The target was a YozE SAM-like domain-containing protein from Roseococcus, possibly just one domain of it: MLSFQEYVETCRFEDSPEADFVQRAQADGRVAGASSWEELREYLEGELNADAEEMEAAKSVWQAFEQAQVR

The starting binder was an antibody Fv: VH: EVQLVESGGGLVQPDGSLRLSCAVSGYDDLKDLQMNWIRQAPGKGLEWVASVLPGGVFAYNPSVKGRITISRDDSKNTFYLQMNSLRAEDTAVYYCARLYQDDDTVYLDVWGQGTLVTVSS VL: DIQLTQSPSSLSASVGDRVTITCRASQSLSYDGRNYLNWYQQKPGKAPKLLIYAASSLQSGVPSRFSGSGSGTDFTLTISSLQPEDFATYYCQQAEIVLPTFGQGTKVEIK

Structure prediction before any mutation:
């Protein structure tokens, strides 16, 4: 588990806004290909016009991804 | 002490399905437990199959290609592994193992004794 | 994806021998002074058991004849004086992420 793209392809969330966000990430390579939270946040807000619920879900998924990195 | 007991193994035909159970005792809240399914084909090494992670997250080895689904029943303190479209290479002993994690370390500290799945021709 | 290669795949040794098993990772498992590599022992017909975590830390209840060392991509498990109960297969496992990857195992047999 090394990249955000690998994480969203490997992991599934129970039915939730996080699961919906993971489906978006699987469908949009710029979402899955983000290399930092800042890059992801800027794309979601600036180009995808994500609302507050989706932004919270994206941050939750990103934090879970970071927790999967022990180092 | 936390204990894990696998069950549900047995003989199954190719393309069949089987549901394994990992019953947990000695632990208060299944939602906080991190757990891995690890399998071992006869005479072979250990292979990670799937994980339960914090926050309602399940992870799967790409090698099982969407044939595997984890679920949880909190009322029975049990995790399940649903295996579909079974193949000969799925023949193995299946273990569940708890992941211990703190700030700096992670390891599999508690293992069940395993349940044997045999996919026969 | 991190690959772990153990050497040797099997060995035969006598009680009292010093045994050394190596694990090589395809990428460094060291960061900020920490080593993300664990060792497990598996006896025939039994589940694996944790021996060593963080490359060199001995798990509670594990005899002191077991030790671990190494950093970067190269790690070693040593049994200083092999005992009859040490005949088993030994696995290394990367701990860099919560999703485990194992080496192929090293089988230790009695001569």
């Amino acid at each position: 588990m090394l990249s955000f793209q690998e994480y969203v392809e490997t992991c599934r969330f129970e039915d939730s806004p996080e699961a919906d966000f993971v489906q978006r990430a699987q469908a949009d390579g710029r979402v899955a290909g983000a290399s930092s939270w800042e890059e992801l946040r800027e794309y979601l807000e600036g180009e995808l016009n994500a609302d507050a619920e989706e932004m919270e879900a994206a941050k939750s998924v990103w934090q879970a991804f970071e927790q999967a990195q022990v180092r | 002490e936390v204990q894990l007991v696998e069950s549900g193994g047995g003989l199954v035909q190719p393309d069949g399905s089987l549901r394994l159970s990992c019953a947990v005792s000695g632990y208060d809240d299944l939602k906080d437990l991190q757990m891995n399914w690890i399998r071992q084909a006869p005479g072979k090494g250990l292979e990670w199959v799937a994980s339960v992670l914090p926050g309602g997250v399940f992870a799967y080895n790409p090698s099982v290609k969407g044939r595997i689904t984890i679920s949880r029943d909190d009322s029975k303190n049990t995790f399940y592994l649903q295996m579909n479209s079974l193949r000969a290479e799925d023949t193995a002993v299946y273990y569940c193992a708890r992941l211990y994690q703190d700030d700096d370390t992670v390891y599999l500290d508690v293992w069940g004794q395993g349940t044997l799945v045999t996919v026969s021709s | 994806d991190i690959q772990l290669t153990q050497s040797p795949s099997s060995l035969s040794a006598s009680v009292g021998d010093r045994v050394t098993i190596t694990c090589r990772a395809s990428q460094s498992l060291s960061y900020d002074g920490r080593n993300y590599l664990n060792w497990y022992q598996q006896k025939p017909g039994k589940a694996p058991k944790l021996l060593i975590y963080a490359a060199s830390s001995l798990q509670s209840g594990v005899p002191s004849r077991f030790s671990g060392s190494g950093s970067g991509t190269d790690f070693t498990l040593t049994i200083s004086s092999l005992q009859p109960e040490d005949f088993a297969t030994y696995y290394c496992q990367q701990a860099e992420i919560v999703l485990p990857t194992f080496g192929q195992g090293t089988k230790v047999e009695i001569k």

The site joined the target's N-terminal region (Met1, Leu2, helical Glu6 to Thr10, and the loop from Cys11 to Glu14) with its C-terminal tail (Gln67 to Arg71). CDR-H2 ran alongside the loop, while CDR-L1, CDR-L3 and CDR-H3 met the tail. Numbering is sequential along each chain. Antibody residues are marked VH or VL, and unmarked residues are the target's. All structures and binding outcomes were computed, and none was measured in the lab.

The first candidate changed VH tyrosine 60 to glutamate. This CDR-H2 tyrosine lay against Arg12 and shared a backbone hydrogen bond with Thr10. The predicted result was a large increase in binding. The glutamate formed a salt bridge with Arg12, and VH Ala59 settled against Cys11. Shedding the bulky ring may have mattered as much as adding the charge. This became the baseline.

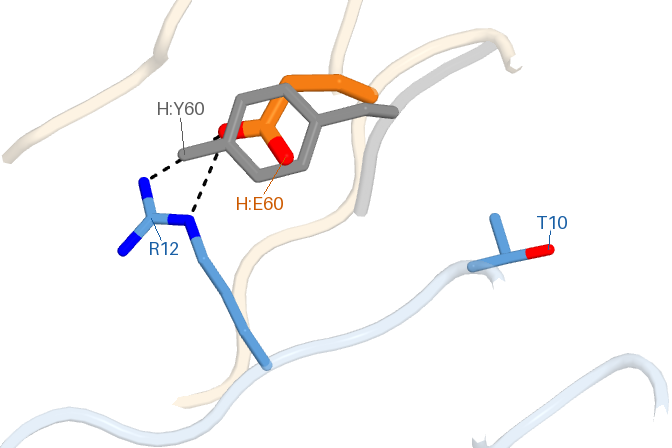
VH tyrosine 60 to glutamate beside Thr10 and Arg12, with the old side chain gray, the new one orange and target residues blue. In every panel, a dashed line is a polar contact in that particular model; the text goes by what most predictions agree on, which may be fewer bonds.

The next candidate combined VH glycine 55 to phenylalanine, VH phenylalanine 58 to tyrosine and VL valine 98 to isoleucine. The glycine had no steady contact, the phenylalanine touched Arg12 and Glu14, and the valine held Ala68. This variant's predicted binding was weaker than the baseline's. VH Phe55 reached Ala64 and Gln67, VH Tyr58 hydrogen-bonded to Glu14, and VL Ile98 kept its hold on Ala68. These contacts did not explain the loss, and the set was dropped.

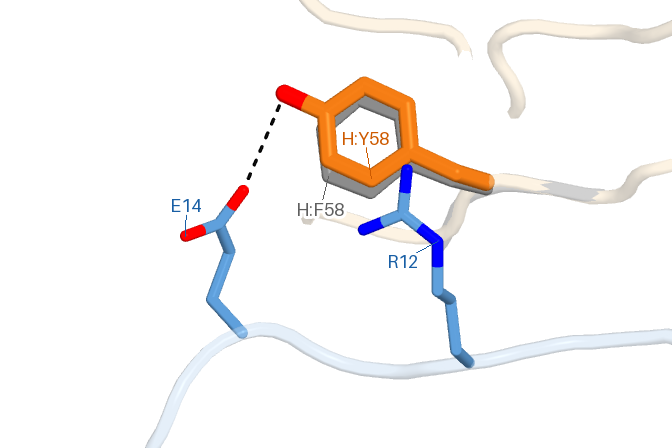
VH phenylalanine 58 to tyrosine, with Arg12 and Glu14.

In CDR-L3, VL leucine 99, which only grazed Thr10, was changed to tryptophan. Carrying it, the antibody formed a stronger modelled interaction than the baseline did. The indole nestled against Leu2, Tyr7, Thr10 and Cys11, probably covering a largely nonpolar patch beyond leucine's reach. VH Ala59 lost Cys11, and VL Glu96 lost contacts with Met1 and Arg71. The tryptophan was carried forward.

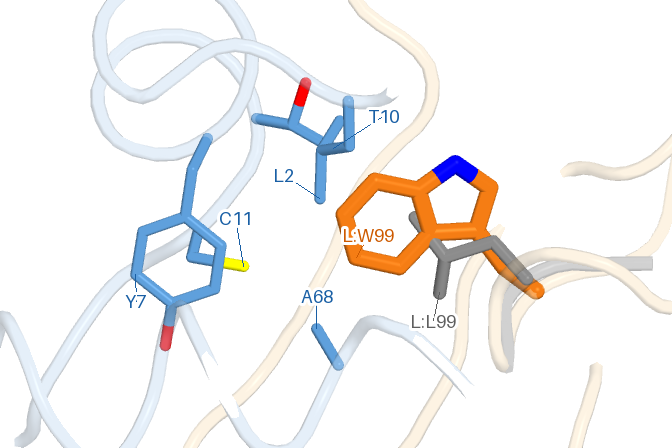
VL leucine 99 to tryptophan, with Leu2, Tyr7, Thr10, Cys11 and Ala68.

Another candidate changed VH phenylalanine 58 to lysine. The ring rested on Arg12 and Glu14, and its backbone bonded to Arg12. In this variant, the predicted interaction was weakened. Lysine formed a salt bridge with Glu14 but put positive charge near Arg12, which also lost a hydrogen bond to VH Ile70. Repulsion and the loss of nonpolar contact likely outweighed the new ion pair, and phenylalanine stayed.

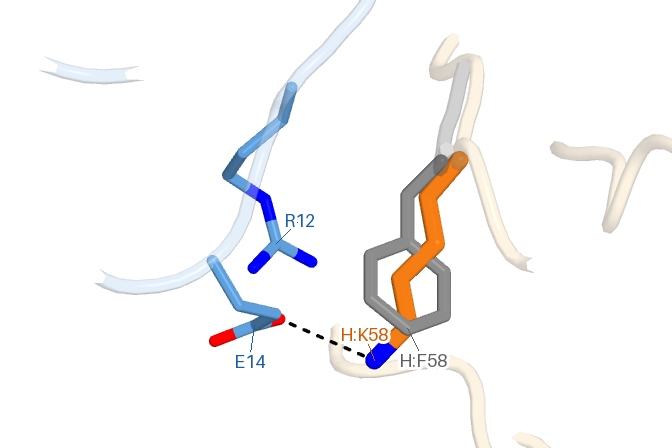
VH phenylalanine 58 to lysine, with Arg12 and Glu14.

In CDR-H3, VH aspartate 103, in faint contact with Val70, was changed to asparagine. Once this was done, the computed interaction remained about as before. Asparagine was just as peripheral, suggesting that the charge here mattered little. The baseline was unchanged.

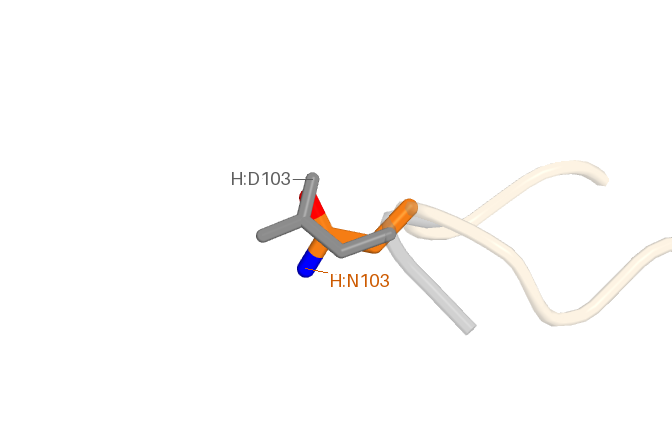
VH aspartate 103 to asparagine, with no target residue close enough to draw.

VH phenylalanine 58 to tyrosine was then tried alone, again replacing the ring against Arg12 and Glu14. Per the model, binding moved neither up nor down appreciably. Tyrosine kept those contacts and hydrogen-bonded to Glu14, but such a bond may do little more than replace one to water. It was not adopted, though it hinted that the earlier loss lay with the changes that had accompanied it.

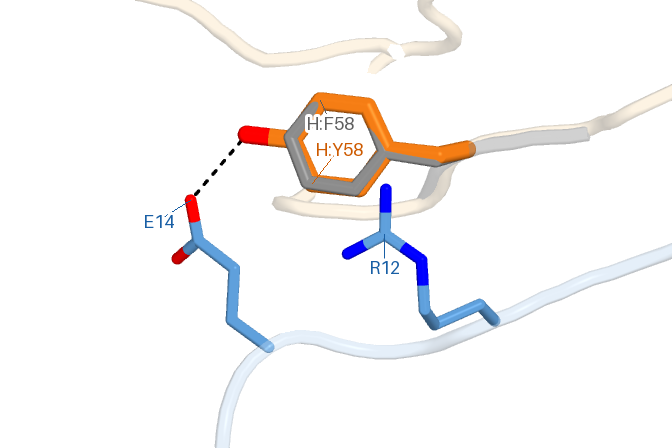
VH phenylalanine 58 to tyrosine as a lone change, with Arg12 and Glu14.

The following candidate joined VH glycine 56 to alanine, VH alanine 59 to glutamine and VL tyrosine 36 to leucine. The glycine skimmed Arg12 to Glu14, the alanine skimmed Thr10 and Cys11, and the tyrosine lay against Val70 and Arg71. Predicted binding showed a large decrease. VH Gln59 reached Tyr7, Thr10 and Cys11, hydrogen-bonding to Thr10, while VH Ala56 stayed marginal. However, VH Trp48 and VL Trp99 lost Thr10, VH Val57 lost Cys11, and VL Leu36 missed Arg71. Crowding by glutamine or loss of the ring could have been responsible. None was kept.

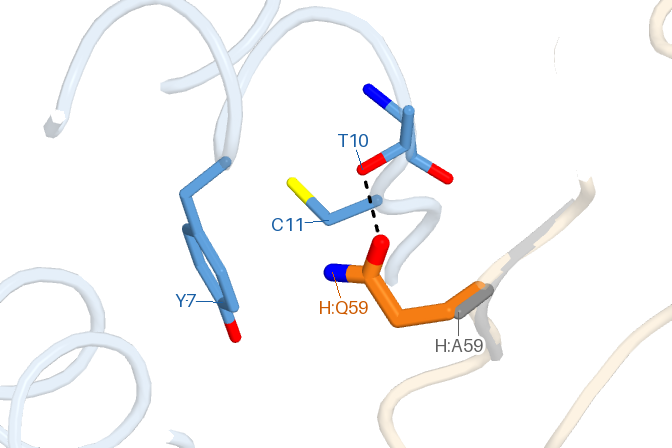
VH alanine 59 to glutamine, with Tyr7, Thr10 and Cys11.

Next, VH glutamate 60 to leucine replaced the salt-bridge partner of Arg12. This variant's computed binding was on par with the baseline's. Leucine kept the backbone bond to Thr10 and leaned on Arg12, although VH Phe58 lost its side-chain contact there. Arginine has a hydrocarbon stem as well as a charged tip, so nonpolar contact apparently could substitute for the ion pair. Glutamate remained.

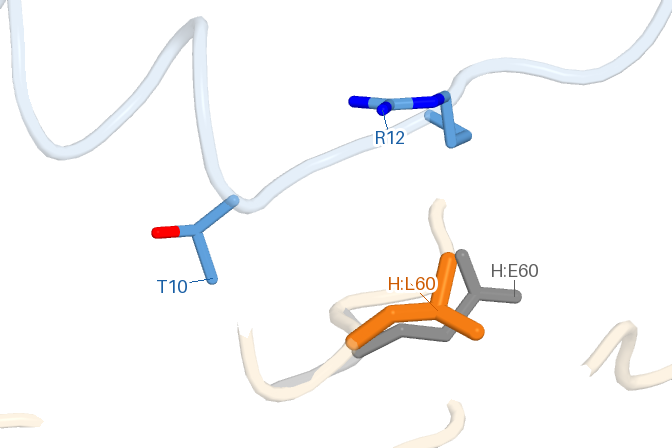
VH glutamate 60 to leucine, with Thr10 and Arg12.

VH glycine 56 to isoleucine was combined with VL valine 98 to leucine and VL tryptophan 99 to isoleucine. The glycine bordered the target loop, the valine held Ala68, and the tryptophan covered the patch around Tyr7. Carrying these, the antibody had a far weaker predicted interaction and could not be placed reliably on the target. Losing the indole was a plausible cause, but this candidate could not separate the changes. It was discarded.

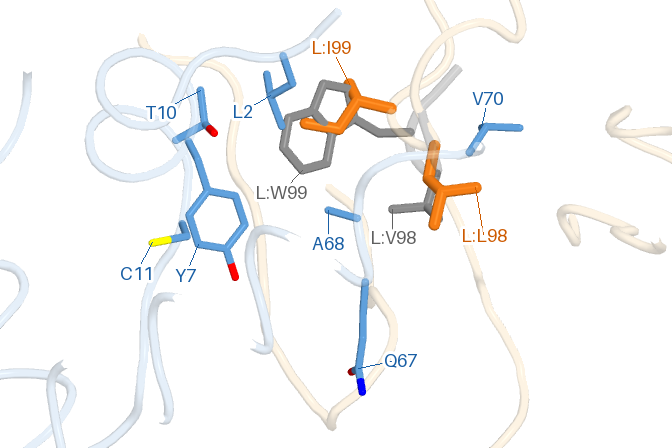
VL valine 98 to leucine and tryptophan 99 to isoleucine, with Leu2, Tyr7, Thr10, Cys11 and Gln67, Ala68 and Val70.

Then came VH alanine 59 to leucine, VL tyrosine 31 to tryptophan and VL isoleucine 97 to leucine. The alanine lightly met Thr10 and Cys11, the tyrosine touched Arg71, and the isoleucine spanned Leu2 and Gln69. In this variant, the modelled interaction was weakened. VH Leu59 reached Tyr7, Thr10 and Cys11, and VL Trp31 retained Arg71, but VL Leu97 lost Gln69. VH Val57 traded Cys11 for Tyr7, and VH Val106 left Val70. The interface seemed to have shifted, with no single change clearly responsible, and the baseline stood.

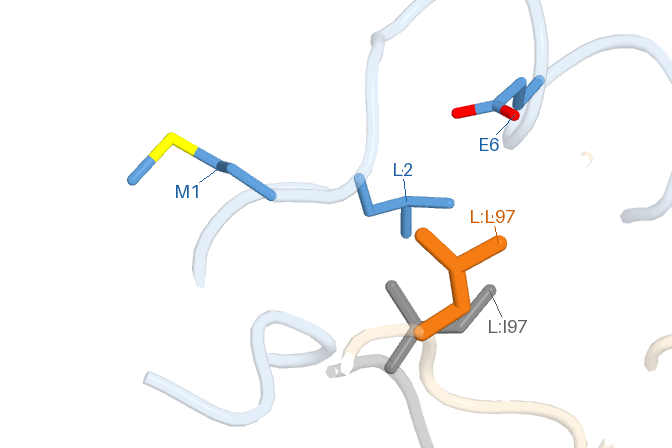
VL isoleucine 97 to leucine, with Met1, Leu2 and Glu6, and the old binder laid onto the new pose.

VH leucine 53, which just brushed Cys11, was changed to histidine. Once the change was made, the predicted interaction was essentially preserved. Histidine found no steady partner, and VH Val57 and VL Trp99 lost Cys11, while VH Glu60 gained contact with Arg12. The position probably contributed little directly, and leucine stayed.

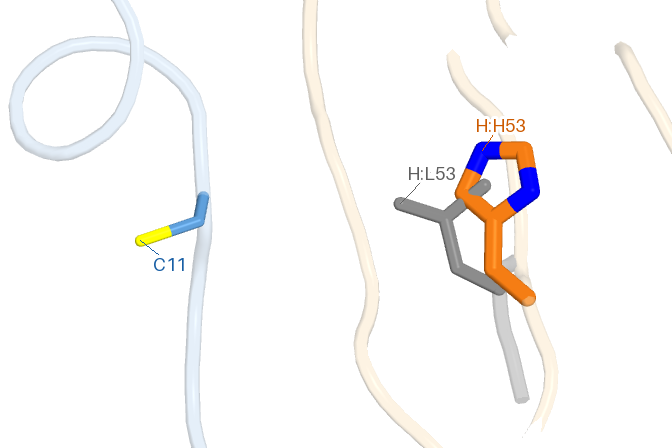
VH leucine 53 to histidine, with Cys11.

A further candidate made VH phenylalanine 58 to isoleucine, VL tyrosine 36 to phenylalanine and VL glutamate 96 to aspartate. The phenylalanine touched Arg12 and Glu14, and the tyrosine touched Val70 and Arg71. The glutamate had a backbone bond to Val70 and a salt bridge with Arg71. Per the model, binding moved upward. VH Ile58 kept Arg12 but released Glu14, and VL Phe36 retained the tyrosine's contacts. VL Asp96 kept the glutamate's bonds and added hydrogen bonds with Gln69, while VL Ser28 gained one with Arg71. The shorter acid may have fitted the tail more closely, but credit belonged to the set, which became the baseline.

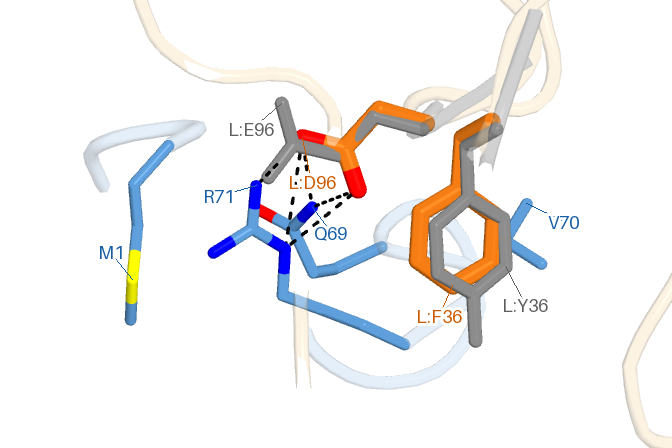
VL glutamate 96 to aspartate and tyrosine 36 to phenylalanine, with Met1, Gln69, Val70 and Arg71.

VL tryptophan 99 to isoleucine was now tested alone, replacing the ring against Leu2, Tyr7, Thr10 and Cys11. The predicted change in binding was a large decrease, and no dependable arrangement of the complex emerged. Like leucine, isoleucine was probably too small for the patch, so hydrophobicity alone seemed insufficient. Tryptophan was retained.

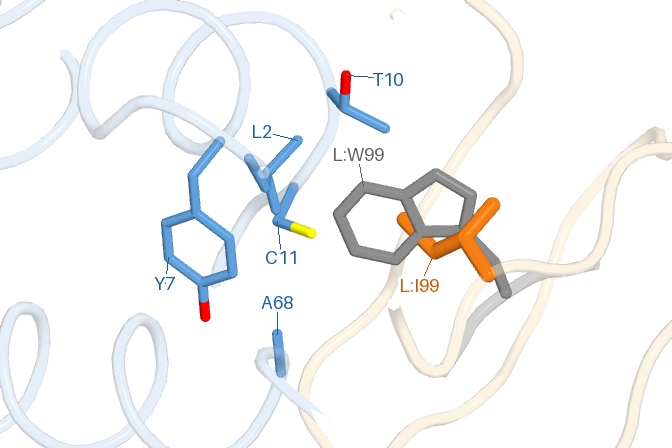
VL tryptophan 99 to isoleucine, with Leu2, Tyr7, Thr10, Cys11 and Ala68.

Another set comprised VH glutamate 60 to arginine, VL arginine 34 to glutamate and VL aspartate 96 to histidine. The original acids paired with Arg12 and Arg71 respectively, while VL Arg34 scarcely met Arg71. This variant's predicted binding was far weaker than the baseline's, and its placement was uncertain. Removing both acids and putting a positive charge near Arg12 probably suited these arginines poorly. The set was dropped.

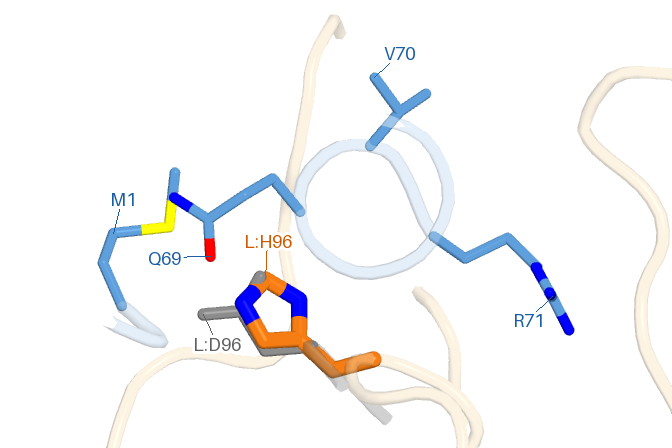
VL aspartate 96 to histidine, with Met1, Gln69, Val70 and Arg71.

VH leucine 53 to tryptophan was tried with VH glutamate 60 to asparagine and VL valine 98 to phenylalanine. The old residues brushed Cys11, paired with Arg12 and held Ala68, respectively. Carrying these changes, the antibody formed a much weaker computed interaction, with no trustworthy contacts to inspect. The larger rings may have lacked room, although the asparagine could also have contributed. The baseline remained.

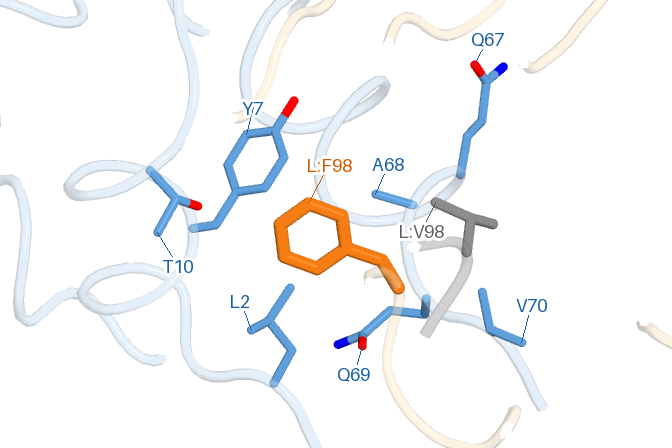
VL valine 98 to phenylalanine, with Leu2, Tyr7, Thr10 and Gln67 to Val70.

The next set was VH isoleucine 58 to tyrosine, VH glutamate 60 to histidine and VL phenylalanine 36 to tryptophan. Both VH residues engaged Arg12, and the phenylalanine lay against Val70 and Arg71. In this variant, the predicted interaction was greatly weakened. VH Tyr58 and VH Gly56 bonded to Glu14, and VL Trp36 kept both tail contacts. However, VH His60 did not engage Arg12, and VL Asp96 lost its bonds with Gln69. Those losses probably outweighed the gains, and nothing was carried forward.

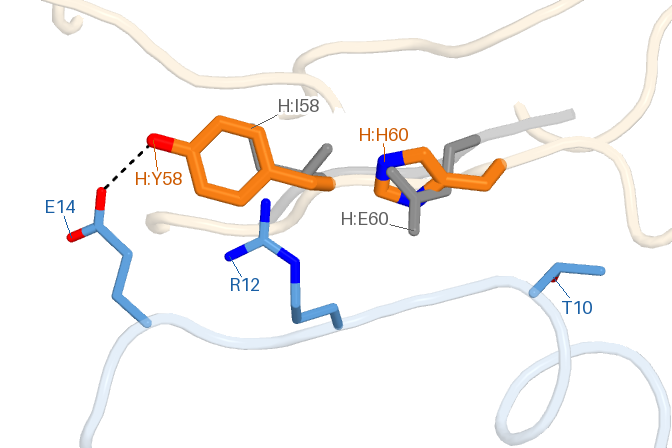
VH isoleucine 58 to tyrosine and glutamate 60 to histidine, with Thr10, Arg12 and Glu14.

VH glutamate 60 to tyrosine returned the starting residue to the position that paired with Arg12. Once it was made, the modelled interaction was undermined. Tyrosine touched Arg12 and kept the backbone bond to Thr10, but VH Ile58 lost its side-chain contact with Arg12, and VL Asp1 lost a bond with Glu6. Since leucine had been tolerated, the ring's bulk seemed a likelier cause than the missing charge. Glutamate stayed.

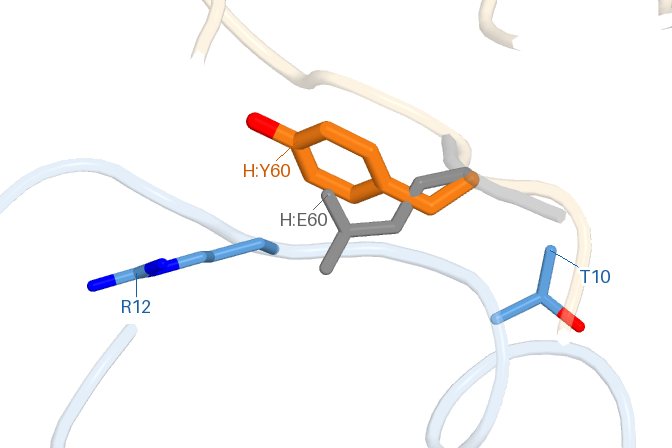
VH glutamate 60 to tyrosine, with Thr10 and Arg12.

The best design carried VH Ile58 and Glu60 with VL Phe36, Asp96 and Trp99. It had a confidently modelled interface and was predicted to bind far better than the start: VH: EVQLVESGGGLVQPDGSLRLSCAVSGYDDLKDLQMNWIRQAPGKGLEWVASVLPGGVIAENPSVKGRITISRDDSKNTFYLQMNSLRAEDTAVYYCARLYQDDDTVYLDVWGQGTLVTVSS VL: DIQLTQSPSSLSASVGDRVTITCRASQSLSYDGRNFLNWYQQKPGKAPKLLIYAASSLQSGVPSRFSGSGSGTDFTLTISSLQPEDFATYYCQQADIVWPTFGQGTKVEIK

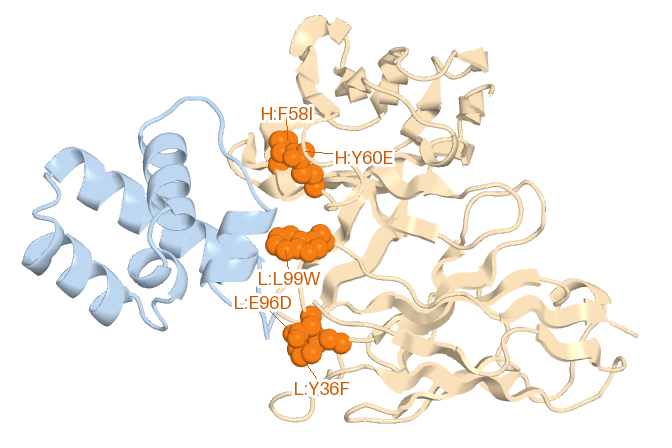
The final complex, with the target pale blue, the binder pale orange and the side chains that differ from the start as orange spheres.

For this target, the predictions favored a broad aromatic side chain over Leu2, Tyr7, Thr10 and Cys11, supplied by tryptophan at VL 99. Along the target loop, they favored backbone pairing with Thr10 and Arg12, with glutamate or leucine at VH 60 and an uncharged, largely nonpolar residue at VH 58. At the tail, the favored design had a short acid at VL 96 for Gln69 and Arg71, aromatic rings at VL 31 and 36, and valine at VL 98 against Ala68, though these were never tested singly.

The predictions disfavored smaller aliphatic residues at VL 99, tyrosine at VH 60 and positive charge beside Arg12. Enlarging VH 56, VH 59 or VL 98 also fared poorly, but only ever in combination with other changes. Extra bonds to Glu14 brought no predicted gain.